Shaping a minibinder for Helicobacter ribosomal RNA large subunit methyltransferase H

How can a small helical protein cover a greasy surface while accommodating the polar and charged groups scattered across it? This site on Helicobacter ribosomal RNA large subunit methyltransferase H poses that problem to a 94-residue minibinder.

Target sequence: MIINLYSIGKNDLFADFYSKIIQQCRAFGTTLKLLDIFTPQIAKAQQQSYQQAQKSYTQAFAKFLSPHSYALHPDGKTLDSLQFAQILQDQSEVSFFIGGAYGFEKDFLEQTRSVSLSPLTLSHQIAKVVLCEQIYRGLSINAAHPYHK

Starting binder: DMLLDLLIELYAKFRRLAREQRERRRRGESSATEEDLEQNEEDIAFVGRWVERLEAERAALAAEGKSYLGPESREFLWEALGRAAIGIDRIESN

This is the structural model for those sequences.
Amino acid sequence: MIINLYSIGKNDLFADFYSKIIQQCRAFGTTLKLLDIFTPQIAKAQQQSYQQAQKSYTQAFAKFLSPHSYALHPDGKTLDSLQFAQILQDQSEVSFFIGGAYGFEKDFLEQTRSVSLSPLTLSHQIAKVVLCEQIYRGLSINAAHPYHK
Amino acid sequence: DMLLDLLIELYAKFRRLAREQRERRRRGESSATEEDLEQNEEDIAFVGRWVERLEAERAALAAEGKSYLGPESREFLWEALGRAAIGIDRIESN
């Protein structure tokens, strides 16, 4: 399957970890694609206001929205590893979105399914690491336990 | 467990950077306030405790034949990851 991860920002500290996860996902027949987005428009919007920052994230992500789009949000549905693995079942393509420091617009969240990895608020850099690890774990669960209802 | 392995590597880096910064400051090769020196010692002590705990968790998983930690332990590791990232960024920015 194809899994897309779109995030606002830059991520240098964990580059080796992401490379390992991408390679391991291929062992499950899965292409994990990571795209970090940080434009001058986003940088300017973040200096202007909370609402402008959120709008800039929506504009950056708009062309990537699909029927199987999930936004990571602290108030989203908290999923355990088995529930997260179910998102990765019976899908050819799934997309995940991690907003910038100011979070998402309501309108963007309404076009996605909001999910949460923890009741704790995570920084967007840490949320990306955790999401990649949960994707790998979900693929591993599905490979060890073929689809159950 | 990839996250546990990442954390062990990350805390080893954090410890190395904190020790190097302390040595540069002790030799007068960079300016430092008393608060900076206290932060160096706190970082080194913090990292030492975490390395021990993370290696113990990895050994426990291996002994149980498990590939993954339970949900409570994972949230703890996510917090540890955040603390290390902040600490490393602080040192590399100075």

All structures and changes in binding here come from computation, not measurement. Each candidate mutates the incumbent, the best binder so far, and its mutations carry forward only if it takes that place.

1. What happens with M2→G in helix 1? The predicted effect is negative. Methionine rests against target I21, Q24 and Y136, whereas the glycine variant cannot be placed reliably. Glycine removes that nonpolar cover and may also loosen the start of the helix.

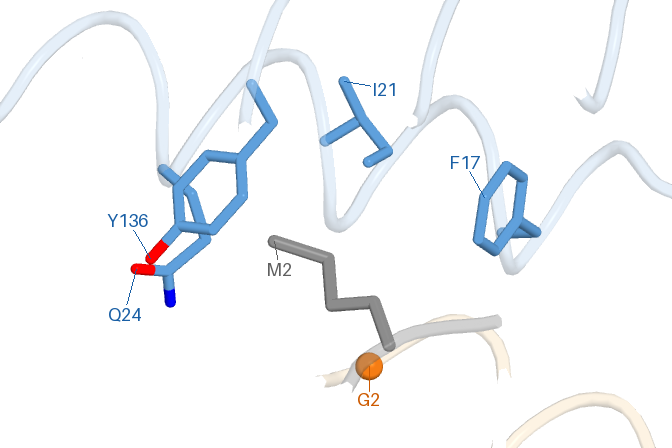
M2→G laid onto the earlier pose, with the old side chain gray, the new residue orange and target F17, I21, Q24 and Y136 blue. Dashes in these pictures mark polar contacts in a single prediction; a bond that most other predictions lack is treated as absent in the text.

2. How does the loop mutation Y68→I fare? It is predicted to stabilize the complex and gives a new incumbent. Tyrosine lies against target R137, which isoleucine only grazes. Binder L3 gains target F17, while binder E9 loses its salt bridge to target K20 and binder L81 leaves target F14 and V129. These contacts do not readily explain the gain.

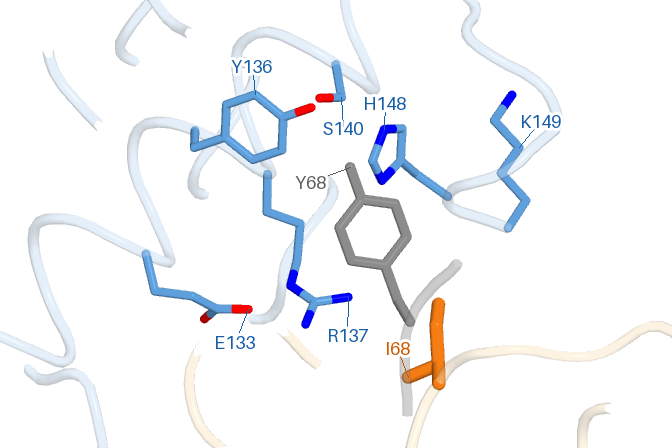
Y68→I with target E133, Y136 and R137.

3. What does L81→F do in helix 3? Its predicted effect is strongly negative. Leucine only brushes target I126, yet phenylalanine leaves no dependable binding arrangement. The larger, rigid ring may not fit this space.

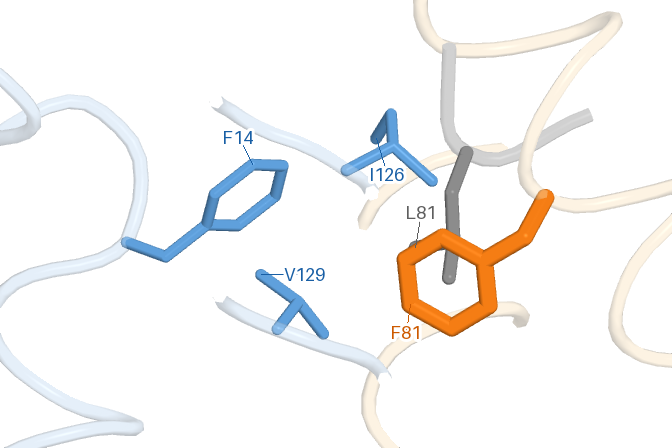
L81→F with target F14, I126 and V129.

4. What about L6→R in helix 1 with R74→Y in helix 3? The pair is predicted to destabilize the complex. L6 contacts target F14 and F17; arginine keeps F14 and hydrogen-bonds to the target's L13 backbone, but loses F17. Y74 lies against target E133 and R137, giving up arginine's salt bridge to E133. Binder M2 also trades target Y136 for F17 and K20. Either mutation could be responsible.

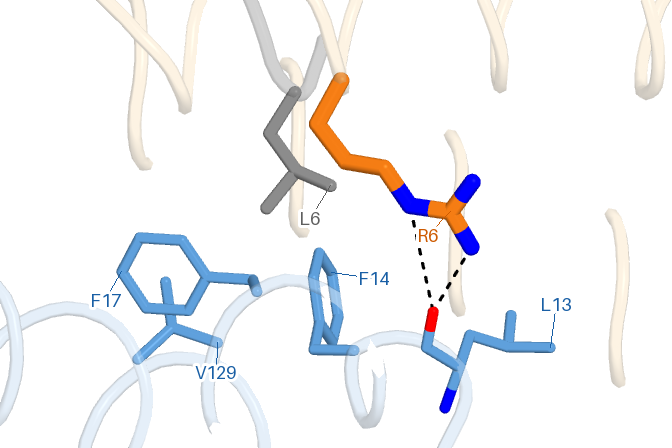
L6→R with target L13, F14, F17 and V129.

5. Suppose L6→V accompanies L81→Y? The predicted destabilization is large, and the binder's placement becomes uncertain. Valine may fall short of target F14 and F17, which leucine reaches, and tyrosine may crowd position 81 as phenylalanine seems to.

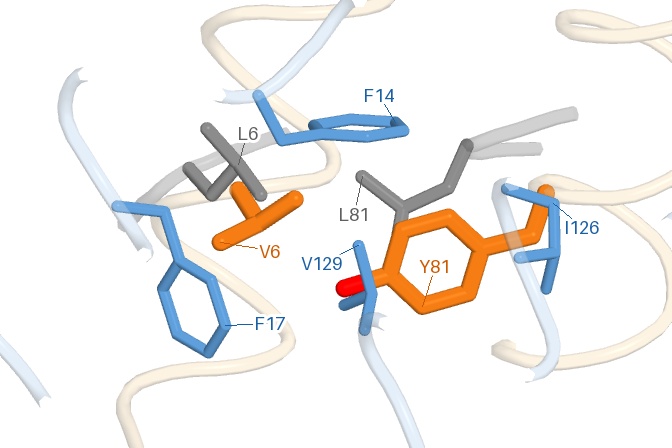
L6→V and L81→Y with target F14, F17, I126 and V129.

6. How do I68→T in the loop and A85→I in helix 3 combine? Their predicted effect is sharply negative, with no trustworthy docked structure. In the incumbent, I68 skims target R137 and A85 meets target F14. Isoleucine, branched close to the backbone, may sit awkwardly at 85, but neither mutation is tested alone.

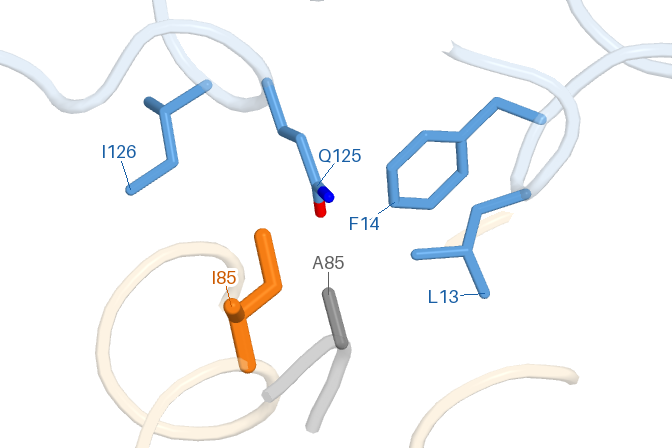
A85→I with target L13, F14, Q125 and I126.

7. What follows from L10→V in helix 1 and G82→N in helix 3? Predicted binding is about the same, so the incumbent stays. Valine retains little of leucine's contact with target F14. Where glycine just reaches target I126, asparagine nestles against target L122 and I126, hydrogen-bonding to S123 and to the backbone of T121 and S123. A gain and a loss may cancel.

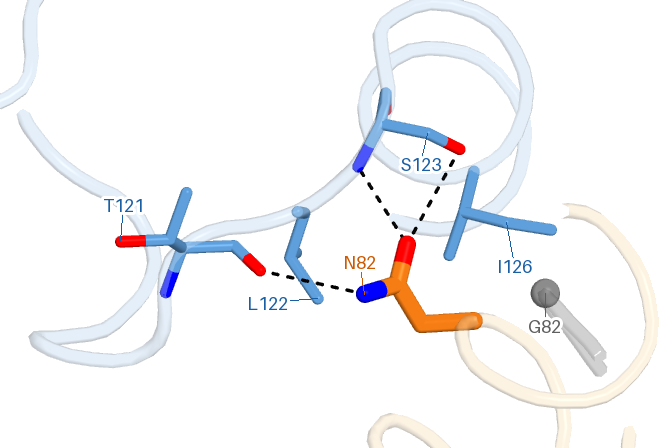
G82→N with target T121, L122, S123 and I126.

8. What if I68→Y comes with E75→V in helix 3? The predicted effect is neutral, and neither is kept. Tyrosine restores fuller contact with target R137. Valine leans on target L120 just as glutamate does, suggesting that this contact needs no charge.

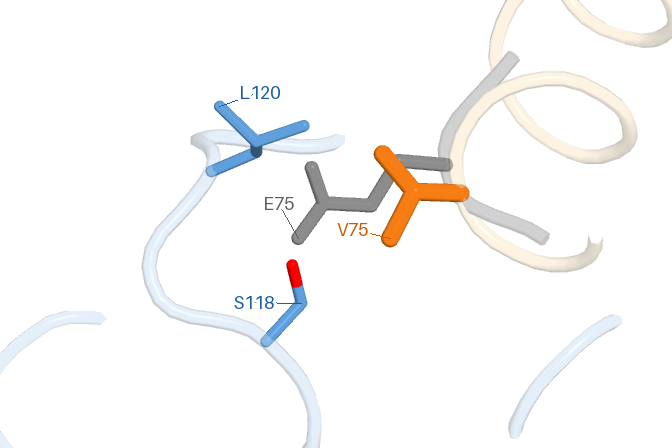
E75→V with target S118 and L120.

9. And if I68→Y comes with F46→Y in helix 2? This candidate is predicted to destabilize the complex. Neither ring at 46 steadily touches the target. Y68 again settles against target R137, but binder L3 loses target F17. That loss, or an effect of the new hydroxyl at 46 within the binder, might be the cost.

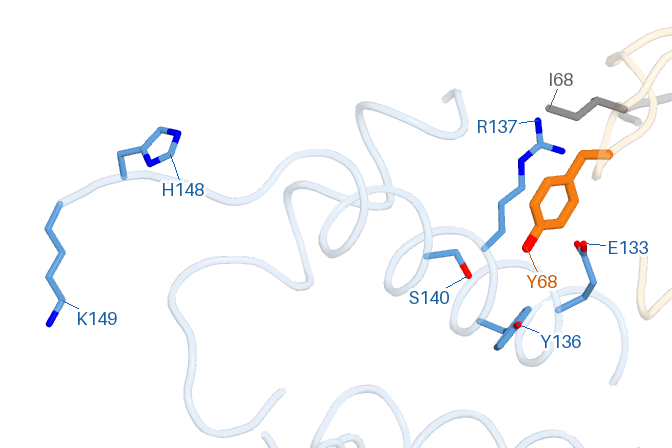
I68→Y with target E133, Y136 and R137.

10. What does A85→Q do on its own? The predicted effect is positive, and it joins I68 in the incumbent. Glutamine preserves alanine's contact with target F14, reaches target Q125 and hydrogen-bonds to target S123. A flexible stem with a polar tip appears to suit this boundary between greasy and polar surface.

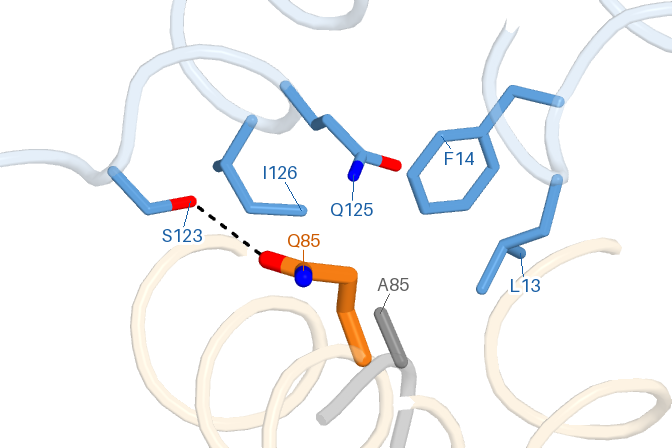
A85→Q with target F14, S123 and Q125.

11. How does I68→Y fare alongside E92→R in helix 3? Together they are predicted to stabilize the complex, and both carry forward. Y68 engages target R137 more fully than isoleucine, while R92 grazes target L13 where glutamate has no steady partner. The other pairings with Y68 bring no gain, which hints at a role for R92, though so faint a contact explains little.

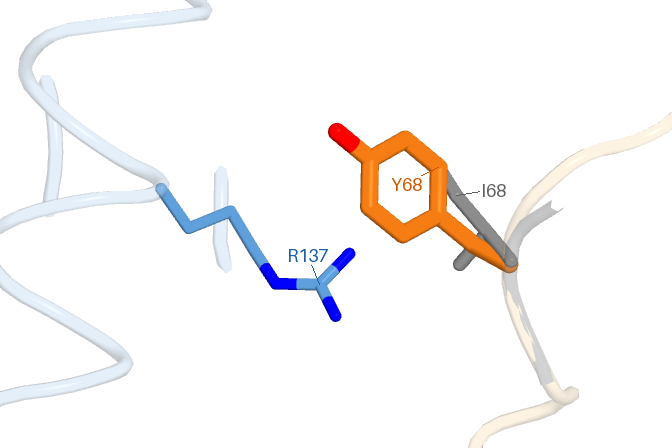
I68→Y with target R137.

12. What comes of L3→N and L6→F, both in helix 1? They are predicted to destabilize the complex severely, and no reliable placement emerges. L3 lies against target F17 and E133, and L6 against target F14 and F17. Asparagine may put an unsatisfied polar group on this patch, while phenylalanine may overfill it.

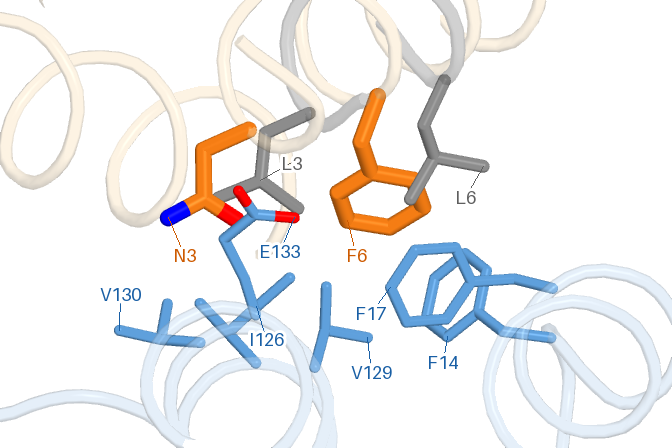
L3→N and L6→F with target F14, F17 and E133.

13. What does E75→V do alone? Predicted stability is essentially unchanged, so the incumbent keeps glutamate. Both side chains rest on target L120, probably through their hydrocarbon portions.

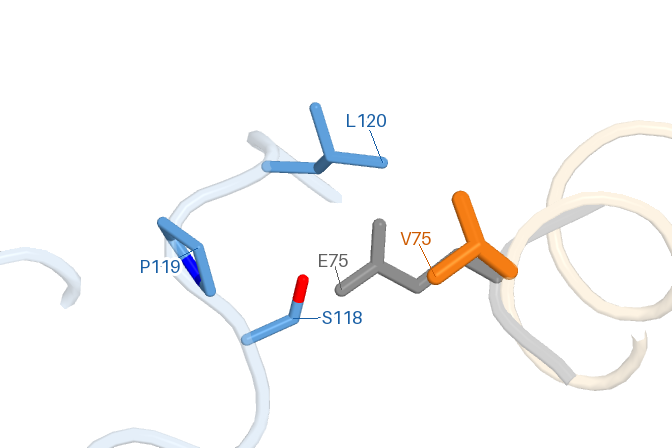
E75→V with target S118, P119 and L120.

14. What about Y68→D in the loop with W78→F in helix 3? The predicted effect is positive, making this candidate the incumbent. Aspartate replaces tyrosine's packing against target R137 with a salt bridge. Phenylalanine keeps tryptophan's contacts with target S118, L122 and V130 but gives up L117. Binder M2 gains target F17, binder E75 gains target P119, and binder Q85 loses target L13. Charge pairing is a plausible reason, although neither mutation can claim the credit alone.

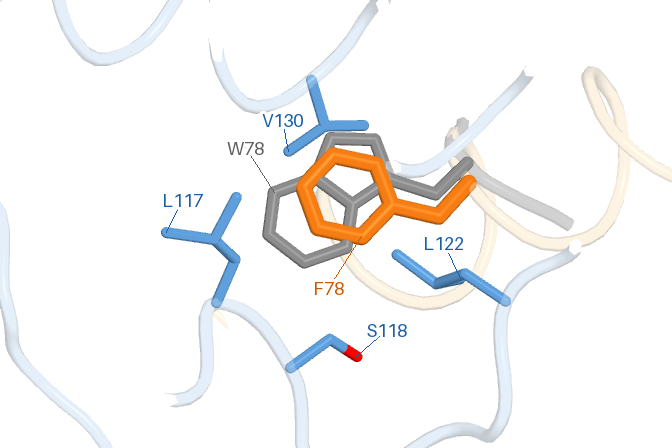
W78→F with target L117, S118, L122 and V130.

15. How does the design respond to R74→P in helix 3? A large destabilization is predicted. Arginine forms a salt bridge with target E133 and lies against target R137 despite their like charges. Proline makes no steady contact, and binder E75 loses target P119. Besides removing the charge pair, proline may distort the helix.

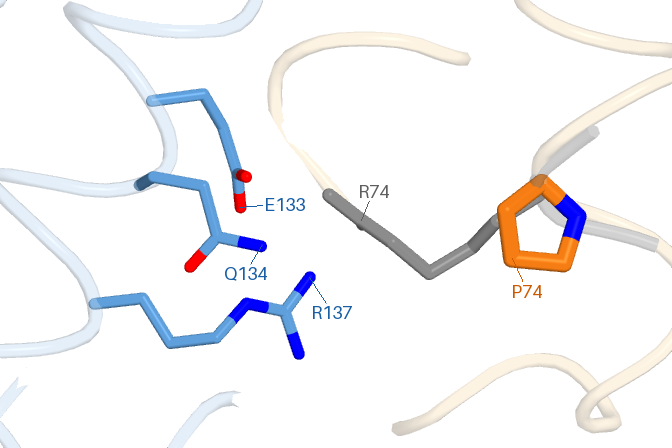
R74→P with target E133, Q134 and R137.

16. What is the effect of the loop mutation S67→A? It is predicted to be neutral and is not retained. Neither residue steadily touches the target, so the hydroxyl seems dispensable.

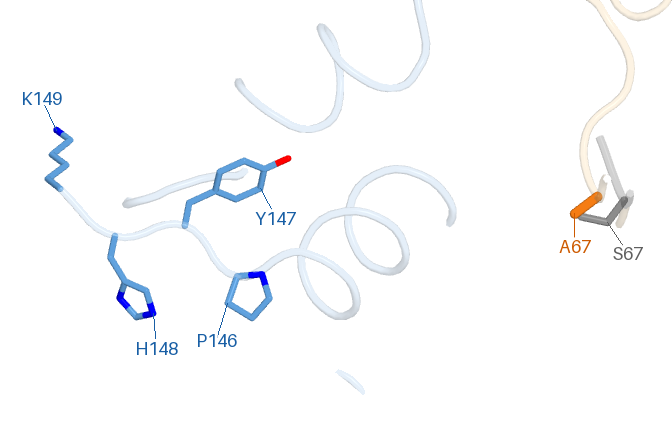
S67→A with target P146, Y147, H148 and K149.

17. What happens when D68→Y is paired with Q85→L? The predicted effect is strongly negative. Tyrosine still touches target R137 but cannot form the salt bridge. Leucine keeps target F14, Q125 and I126 and adds L13, yet loses the hydrogen bond to S123. Binder M2 and L3 leave target F17, and binder D89 loses its hydrogen bond to target Q125. New contacts from binder R74 to target Q134, and from binder L81 to target F14 and I126, apparently do not compensate.

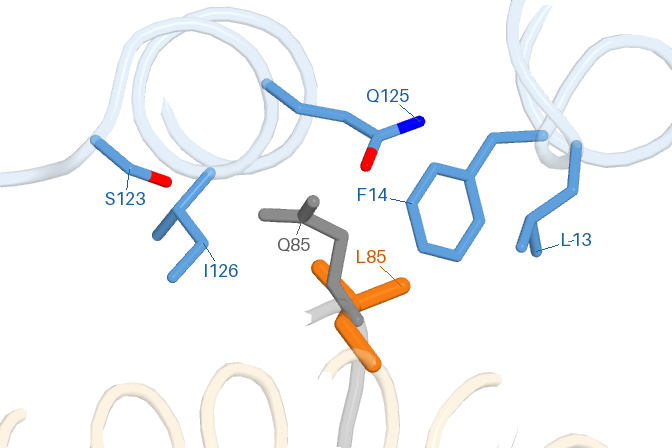
Q85→L with target L13, F14, S123, Q125 and I126.

Which design ranks highest? Candidate 14 does, with predicted binding far better than the start's. It carries Y68→D, W78→F, A85→Q and E92→R.

Final binder: DMLLDLLIELYAKFRRLAREQRERRRRGESSATEEDLEQNEEDIAFVGRWVERLEAERAALAAEGKSDLGPESREFLFEALGRAQIGIDRIRSN

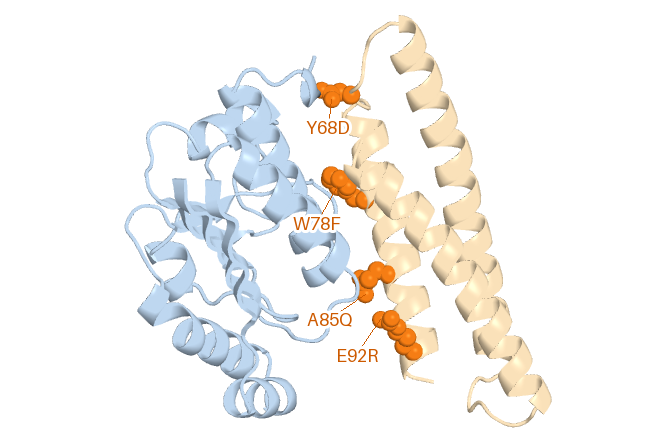
The final complex, with the target pale blue, the binder pale orange and side chains that differ from the start as orange spheres.

What does this target want from a binder? The predictions favor methionine at binder position 2 and leucines at 3 and 6, together covering target F14, F17, I21 and Y136. In helix 3 they favor an aromatic ring at 78 against target L122 and V130, where phenylalanine suffices, and glutamine at 85 to hydrogen-bond with target S123. The best design also matches charges, pairing binder E9, D68 and R74 with target K20, R137 and E133, respectively. Binder positions 67 and 75 tolerate the substitutions tried.

The predictions disfavor glycine at 2, aromatic rings at 81 and proline at 74. Every candidate that replaces L6, or puts isoleucine or leucine at 85, also loses ground, although each carries a second mutation that may share the blame.